# Fitting a nanobody to the loops of an HNH endonuclease

This site on an HNH endonuclease from Streptomycetaceae poses a mixed chemical problem. Its loops and short helical stretches set aromatic and aliphatic side chains among aspartates and arginines, so a binder has to cover the greasy surfaces without leaving charges buried and unpaired. The binder here is a nanobody. All structures and effects on binding described below come from computational prediction, not from experiment.

Target sequence: MTTALPVPDPATLSDAQQRGAACVWCAKPLTNITAHDLGARPLPEFGPTVRWYPRCCPTCRKDRA

Starting nanobody: QVQLVESGGGMVQPGGSLRLSCAASGFTLGYYTMSWVRRAPGKGPEWVSDITDFFGRTYYADSVKGRFTISRDNAKNTLYLQMNSLKPEDTALYYCVKIEFGYRKPYLSWGQGTQVTVSS

Computed backbone of the complex, before any changes:
Amino acid sequence: MTTALPVPDPATLSDAQQRGAACVWCAKPLTNITAHDLGARPLPEFGPTVRWYPRCCPTCRKDRA
Amino acid sequence: QVQLVESGGGMVQPGGSLRLSCAASGFTLGYYTMSWVRRAPGKGPEWVSDITDFFGRTYYADSVKGRFTISRDNAKNTLYLQMNSLKPEDTALYYCVKIEFGYRKPYLSWGQGTQVTVSS
């Protein structure tokens, strides 16, 4: 899967990071112009249908590519 | 009062198309992540598609990618699911779901569902 980049455990992240409004690594706010989409991921502790939407800033993506 | 009312289900033959609607009232639909979830006979709930509150990004389960399209019309406060190339395995009760990302725990509001039956 093209979304295999390891991301932090969502239980350690803010609501903004889980919604894709802030970078999952540095927590800086994101825009659609600057954000890289890391793909919808399950939140299995909340049932089989609940997802979270990790995104990251360009700097953090480059540092982890 | 939050209400989600699904419609547009019915019987179609394999390869057919249906468009589901979900009329929302009591909240502004575009401010929230909205989801389509389906439940086939004898199965638990299966995620189908999301459209996020953050700039309306869309996501699909692998089983429906390329065949289903989620969309919303904020002026009509309505969520849609366009279903093309339908297969018998798409037979299910389809639910519209509002997802509120709260403080550490998502809260879900469900519609009543609309039945889709794909049969020859």
């Amino acid at each position: 899967m093209t979304t295999a980049l390891p991301v932090p455990d969502p239980a350690t992240l803010s609501d903004a990071q889980q919604r894709g409004a802030a970078c999952v690594w540095c927590a800086k706010p994101l825009t659609n112009i600057t954000a890289h989409d890391l793909g919808a991921r399950p939140l299995p502790e909340f049932g089989p249908t609940v997802r979270w939407y990790p995104r990251c800033c360009p700097t953090c993506r480059k540092d982890r590519a | 009062q939050v209400q989600l009312v699904e419609s547009g289900g019915g019987m179609v033959q394999p390869g057919g198309s249906l468009r589901l609607s979900c009329a929302a009232s009591g909240f502004t639909l575009g401010y929230y992540t909205m989801s389509w979830v389906r439940r086939a006979p004898g199965k638990g709930p299966e995620w189908v598609s999301d459209i996020t509150d953050f700039f309306g990004r869309t996501y699909y389960a692998d089983s429906v990618k390329g065949r289903f399209t989620i969309s919303r019309d904020n002026a009509k406060n309505t969520l849609y699911l366009q279903m093309n190339s339908l297969k018998p395995e798409d037979t299910a009760l389809y639910y519209c779901v509002k997802i509120e990302f709260g403080y550490r725990k998502p809260y879900l509001s469900w519609g009543q569902g609309t039945q889709v039956t794909v049969s020859s």

Numbering runs sequentially along each chain, without an antibody scheme. Each step is compared with the parent sequence, meaning the best design so far.

## CDR1 and CDR2 around target Tyr53

Step 1 is Thr33Tyr, in CDR1, where the threonine rests against target Tyr53. Predicted binding is weaker. No reliable pose emerges, so crowding by the larger ring is only a guess.

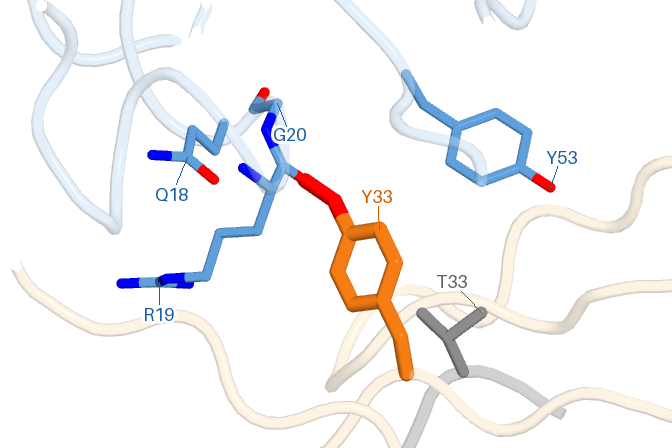
Thr33Tyr, with the old side chain in gray, the new one in orange, and target Gln18, Arg19, Gly20 and Tyr53 in blue. These views use one predicted model apiece and draw its polar contacts as dashes; the discussion ignores those that don't recur across predictions.

Step 2, Thr33Trp, replaces the same contact with target Tyr53. This substitution is also expected to hurt, and the nanobody again cannot be placed with confidence. Together, the two results suggest that position 33 has little room for an aromatic ring.

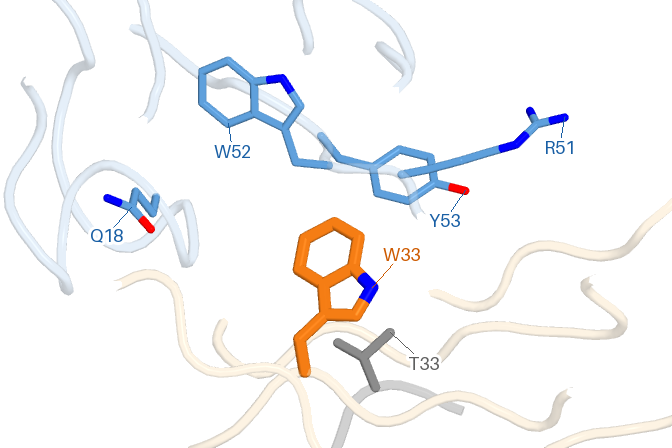
Thr33Trp with target Gln18, Arg51, Trp52 and Tyr53.

Step 3 is Thr33Pro/Phe55Glu, changing that threonine and a CDR2 phenylalanine that lies against target Asn32. The modelled interface improves, and both substitutions enter the parent sequence. Pro33 touches target Arg19 as well as Tyr53, while Glu55 stays on target Asn32. In CDR3, Phe101 gains target Asp15 and Gln18, although Leu108 leaves target Val50. A compact proline may fit where aromatics do not, and glutamate may suit its polar surroundings, but this step cannot apportion the credit.

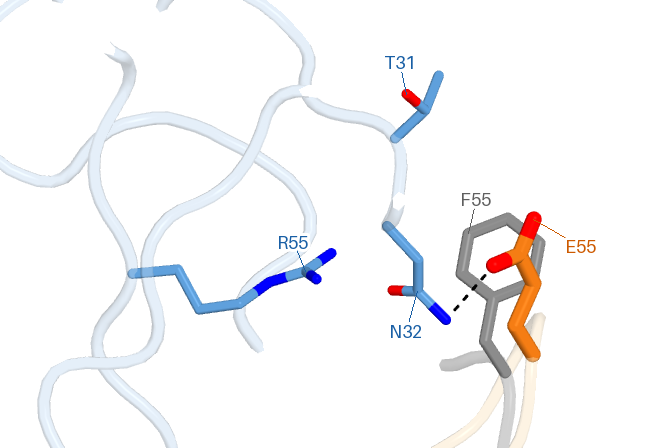
Phe55Glu with target Thr31, Asn32 and Arg55.

Step 4, Thr52Ile, alters a CDR2 residue that also leans on target Tyr53. The modelled interface deteriorates. Ile52 keeps that contact, but its neighbour Asp53 no longer packs against target Arg19. The extra bulk or the missing hydroxyl may unsettle the loop.

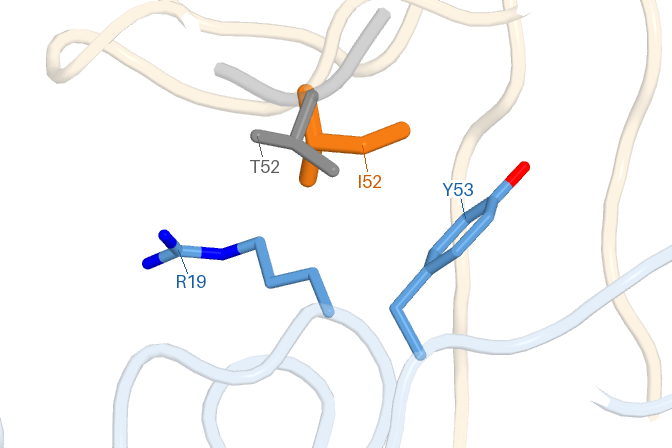
Thr52Ile with target Arg19 and Tyr53.

## CDR3 between target Asp15 and Phe46

In step 5, Tyr103Arg replaces a tyrosine that only grazes target Ala11. Predicted binding is essentially unchanged, so the parent sequence keeps tyrosine. The arginine makes the same glancing contact, and Leu108 returns to target Val50. This side chain probably contributes little directly.

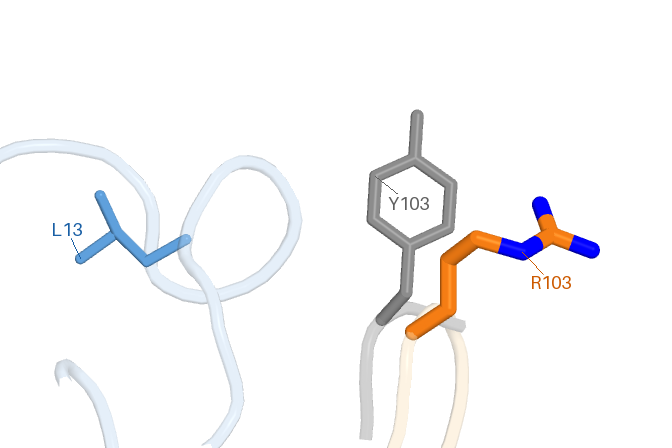
Tyr103Arg with target Leu13.

Step 6 is Gly102Arg, at a glycine whose backbone hydrogen-bonds to target Gln18. Predicted binding is stronger, and Arg102 is carried forward. The arginine itself merely brushes target Asp15, but its neighbours engage: the Tyr103 backbone bonds to that aspartate, while Arg104 bonds to the backbone of target Thr12 and lies against target Leu13. Replacing a flexible glycine may favor a loop shape that fits this stretch.

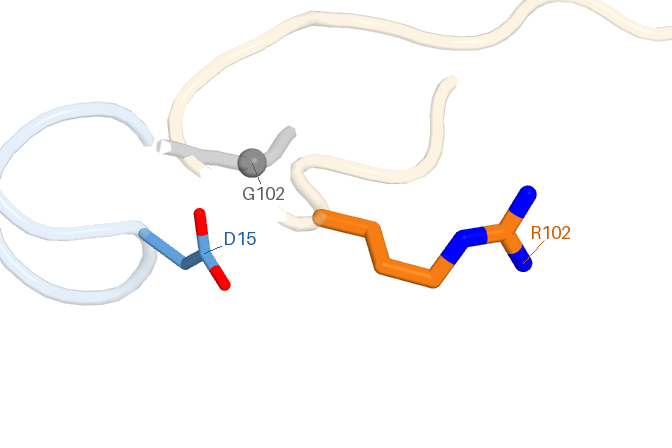
Gly102Arg with target Asp15.

Step 7, Pro106Tyr, changes a proline nestled against target Leu43, Phe46 and Val50. The modelled interface deteriorates sharply. Tyrosine retains the first two contacts but loses the valine. Although Leu108 gains target Phe46, hydrogen bonds disappear between Glu55 and target Asn32, and between Arg104 and target Thr12 and Gln18. Proline probably both fits this hydrophobic patch and holds CDR3 in shape.

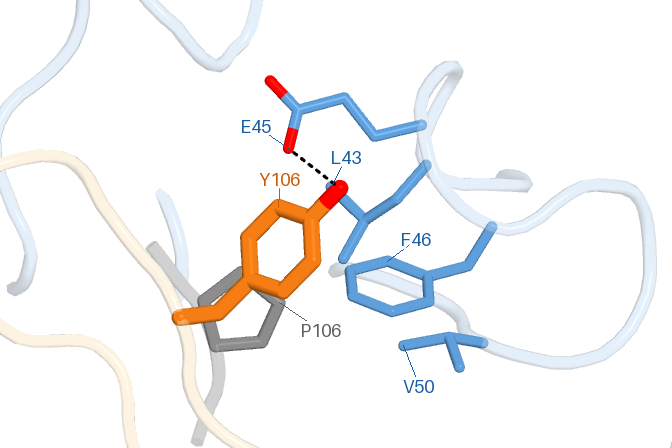
Pro106Tyr with target Leu43, Glu45, Phe46 and Val50.

## CDR2 against target Asn32, Asp37 and Tyr53

Step 8 is Glu55Asp/Tyr59Pro. Glu55 touches target Thr31 and Asn32, bonding to the latter's backbone, while Tyr59 hydrogen-bonds to target Asp37 and covers target Ala40 and Tyr53. Predicted binding is much weaker. Both new residues make only marginal contact, and the nanobody shifts, bringing Phe54 onto target Arg19 and Gly20 and taking Pro33 and Phe101 off target Tyr53. Proline removes the phenol and may distort the strand, though the shorter acid could share the blame.

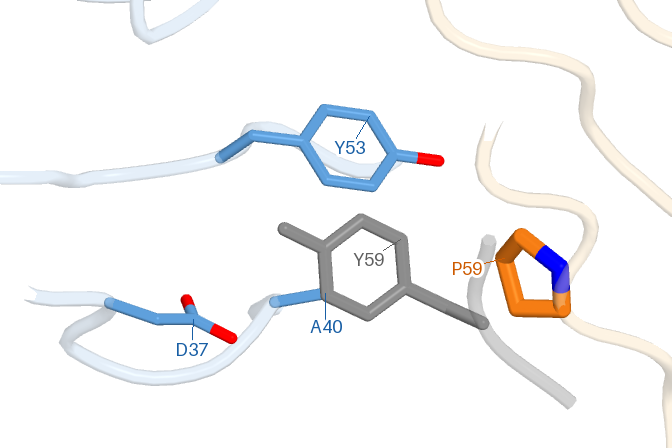
Tyr59Pro with target Asp37, Ala40 and Tyr53.

Step 9, Thr52Glu, returns to the threonine on target Tyr53. It is expected to hurt badly, and there is no trustworthy pose to inspect. Since isoleucine also fares worse, a small, uncharged side chain seems to suit this position.

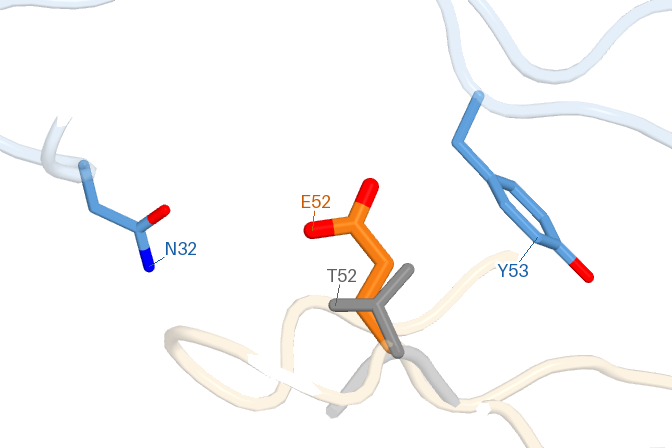
Thr52Glu laid onto the earlier design's pose, with target Asn32 and Tyr53.

Step 10, Glu55Asn/Tyr59Lys, changes the two residues that hydrogen-bond to target Asn32 and Asp37. Predicted binding falls steeply, and the arrangement of the complex becomes uncertain. Lysine could in principle pair with the aspartate, but it lacks tyrosine's flat packing surface. Its effect cannot be separated from that of Asn55 here.

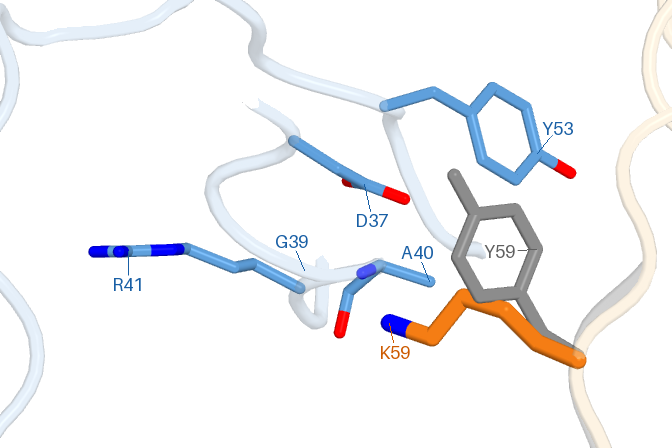
Tyr59Lys laid onto the earlier design's pose, with target Asp37, Gly39, Ala40, Arg41 and Tyr53.

## CDR3 and the aromatic contacts

Step 11 is Ile99Phe/Arg104Ile. Ile99 scarcely reaches target Tyr53, whereas Arg104 engages target Thr12 and Leu13 and bonds through its backbone to target Asp15 and Gln18. The modelled interface deteriorates greatly. Phe99 now packs against target Tyr53, but Ile104 gives up all the arginine's contacts and only skims target Phe46. Pro106 also loses target Leu43, and Glu55 its bond to target Asn32. Losing the anchor at 104 is a plausible cause, although Phe99 might itself displace the loop.

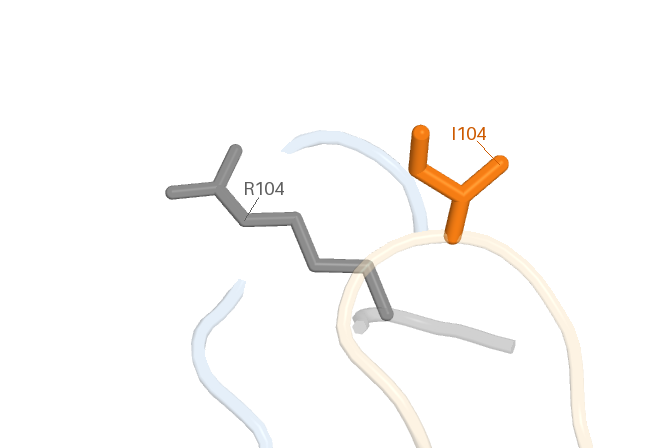
Arg104Ile, with the old binder laid onto the new pose and no target residue near enough to draw.

In step 12, Tyr59Trp/Tyr103Lys replaces the tyrosine bonded to target Asp37 and the one whose backbone bonds to target Asp15. The pair is expected to hurt considerably. Lys103 preserves the backbone bond, while Trp59 covers target Asp37, Gly39 and Ala40 but loses the hydrogen bond and the contact with target Tyr53. Elsewhere, Asp50 gains a salt bridge to target Arg51, and Arg104 lets go of target Thr12. Because position 103 tolerates arginine in step 5, tryptophan is the likelier cause.

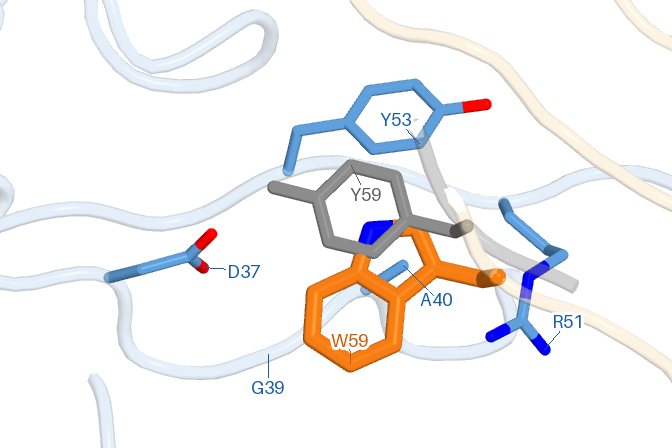
Tyr59Trp with target Asp37, Gly39, Ala40, Arg51 and Tyr53.

Step 13, Lys105Arg, exchanges a lysine lying against target Phe46. The modelled interface improves, and Arg105 joins the parent sequence. It touches the same residue, so the contacts do not explain the gain, though a flat guanidinium group may sit better against the ring.

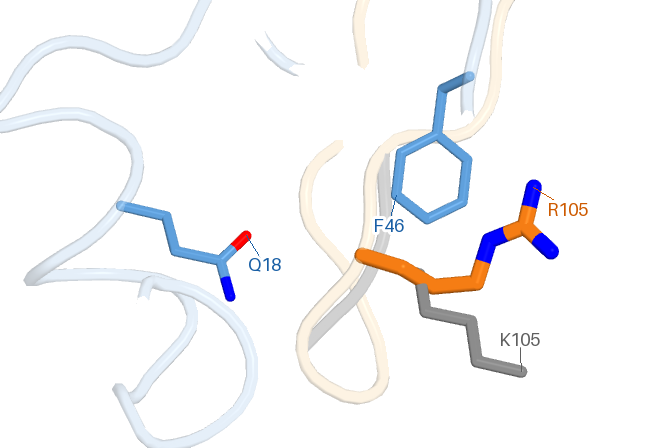
Lys105Arg with target Gln18 and Phe46.

Step 14 makes Pro106Tyr in this new background, where proline still contacts target Leu43, Phe46 and Val50. Again, predicted binding is far weaker. Tyrosine adds a hydrogen bond to target Glu45 but gives up the valine, while Tyr103 loses its bond to target Asp15, Glu55 its bond to target Asn32, and Arg104 its packing on target Leu13. The new bond apparently cannot repay the wider disturbance.

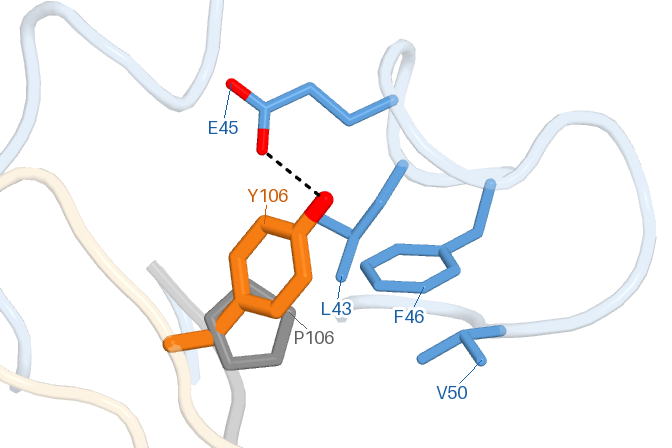
Pro106Tyr with target Leu43, Glu45, Phe46 and Val50.

## Contacts along target Val50 to Arg55

Step 15 is Glu55Asn alone. In the current parent sequence, Glu55 touches target Thr31, bonds to the backbone of target Asn32 and forms a salt bridge with target Arg55. Predicted binding weakens. Asparagine keeps only the packing against target Asn32, and Phe54 replaces the binder's Arg57 against target Arg55. Glutamate's reach and charge probably both matter, perhaps by easing repulsion between those two arginines.

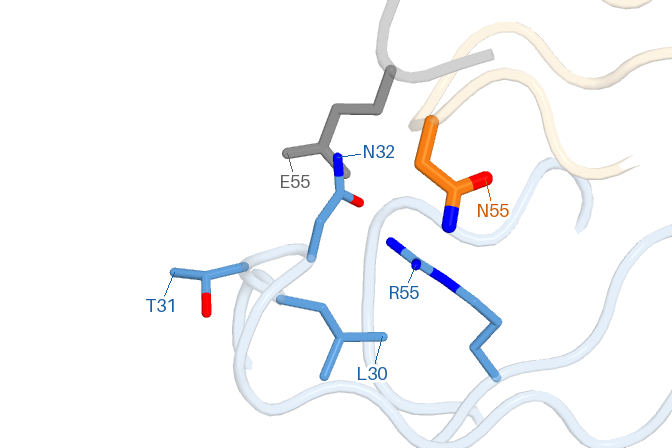
Glu55Asn with target Leu30, Thr31, Asn32 and Arg55.

Step 16, Pro33Gln/Leu108Phe, changes residues resting on target Tyr53 and Val50, respectively. The modelled interface deteriorates markedly. Both contacts survive, Gln33 adds a bond to the backbone of target Arg51, and Phe108 reaches target Phe46. In CDR2, however, Glu55 loses its bond to target Asn32, Arg57 trades target Arg55 for Asp37, and Tyr59 stops packing against that aspartate. Either larger residue may be levering CDR2 out of place.

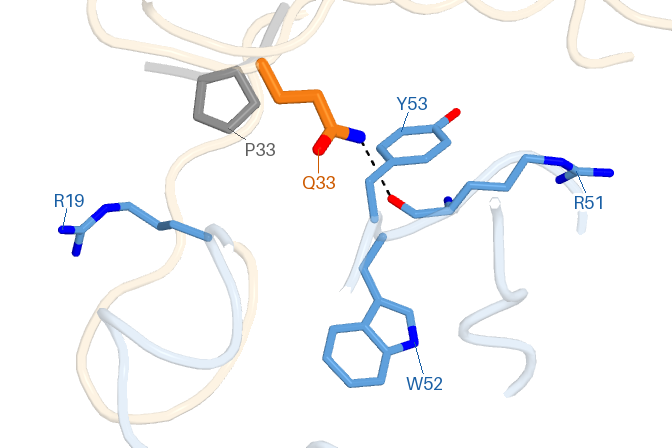
Pro33Gln with target Arg19, Arg51, Trp52 and Tyr53.

## The whole interface

The best design is the one from step 13, carrying Thr33Pro/Phe55Glu/Gly102Arg/Lys105Arg. Its predicted binding is much stronger than that of the starting nanobody, and its interface is modelled with confidence.

Final nanobody: QVQLVESGGGMVQPGGSLRLSCAASGFTLGYYPMSWVRRAPGKGPEWVSDITDFEGRTYYADSVKGRFTISRDNAKNTLYLQMNSLKPEDTALYYCVKIEFRYRRPYLSWGQGTQVTVSS

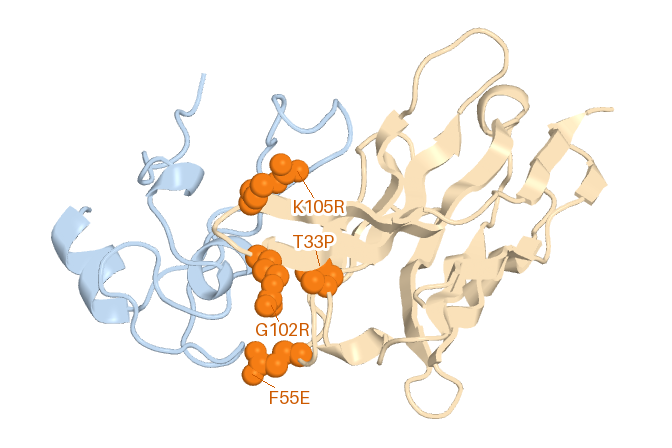
The final complex, with the target in pale blue, the binder in pale orange and the side chains that differ from the start as orange spheres.

The predictions favor a binder that surrounds target Tyr53, using compact Pro33 and Thr52, a hydrogen bond from Asp50, and the rings of Tyr59 and Phe101. Tyrosine suits position 59 because it also bonds to target Asp37, and glutamate at 55 suits target Asn32 and Arg55. Framework Val37, Pro45 and Trp47 cover target Thr49, though no step tests them.

In CDR3, the predictions favor arginine over glycine at 102, with the backbone of 103 and 104 bonded to the target's Asp15 and Gln18. Arg105, Pro106 and Leu108 cover the target's Leu43, Phe46 and Val50 patch. The substitutions to avoid are large aromatics at 33, bulkier or acidic residues at 52, asparagine at 55 and tyrosine at 106. Replacing Tyr59 or Arg104 also looks costly, although that evidence comes only from paired substitutions. On this surface, a new local contact is not expected to help if it comes at the expense of the hydrogen bonds holding CDR2 and CDR3 against the target.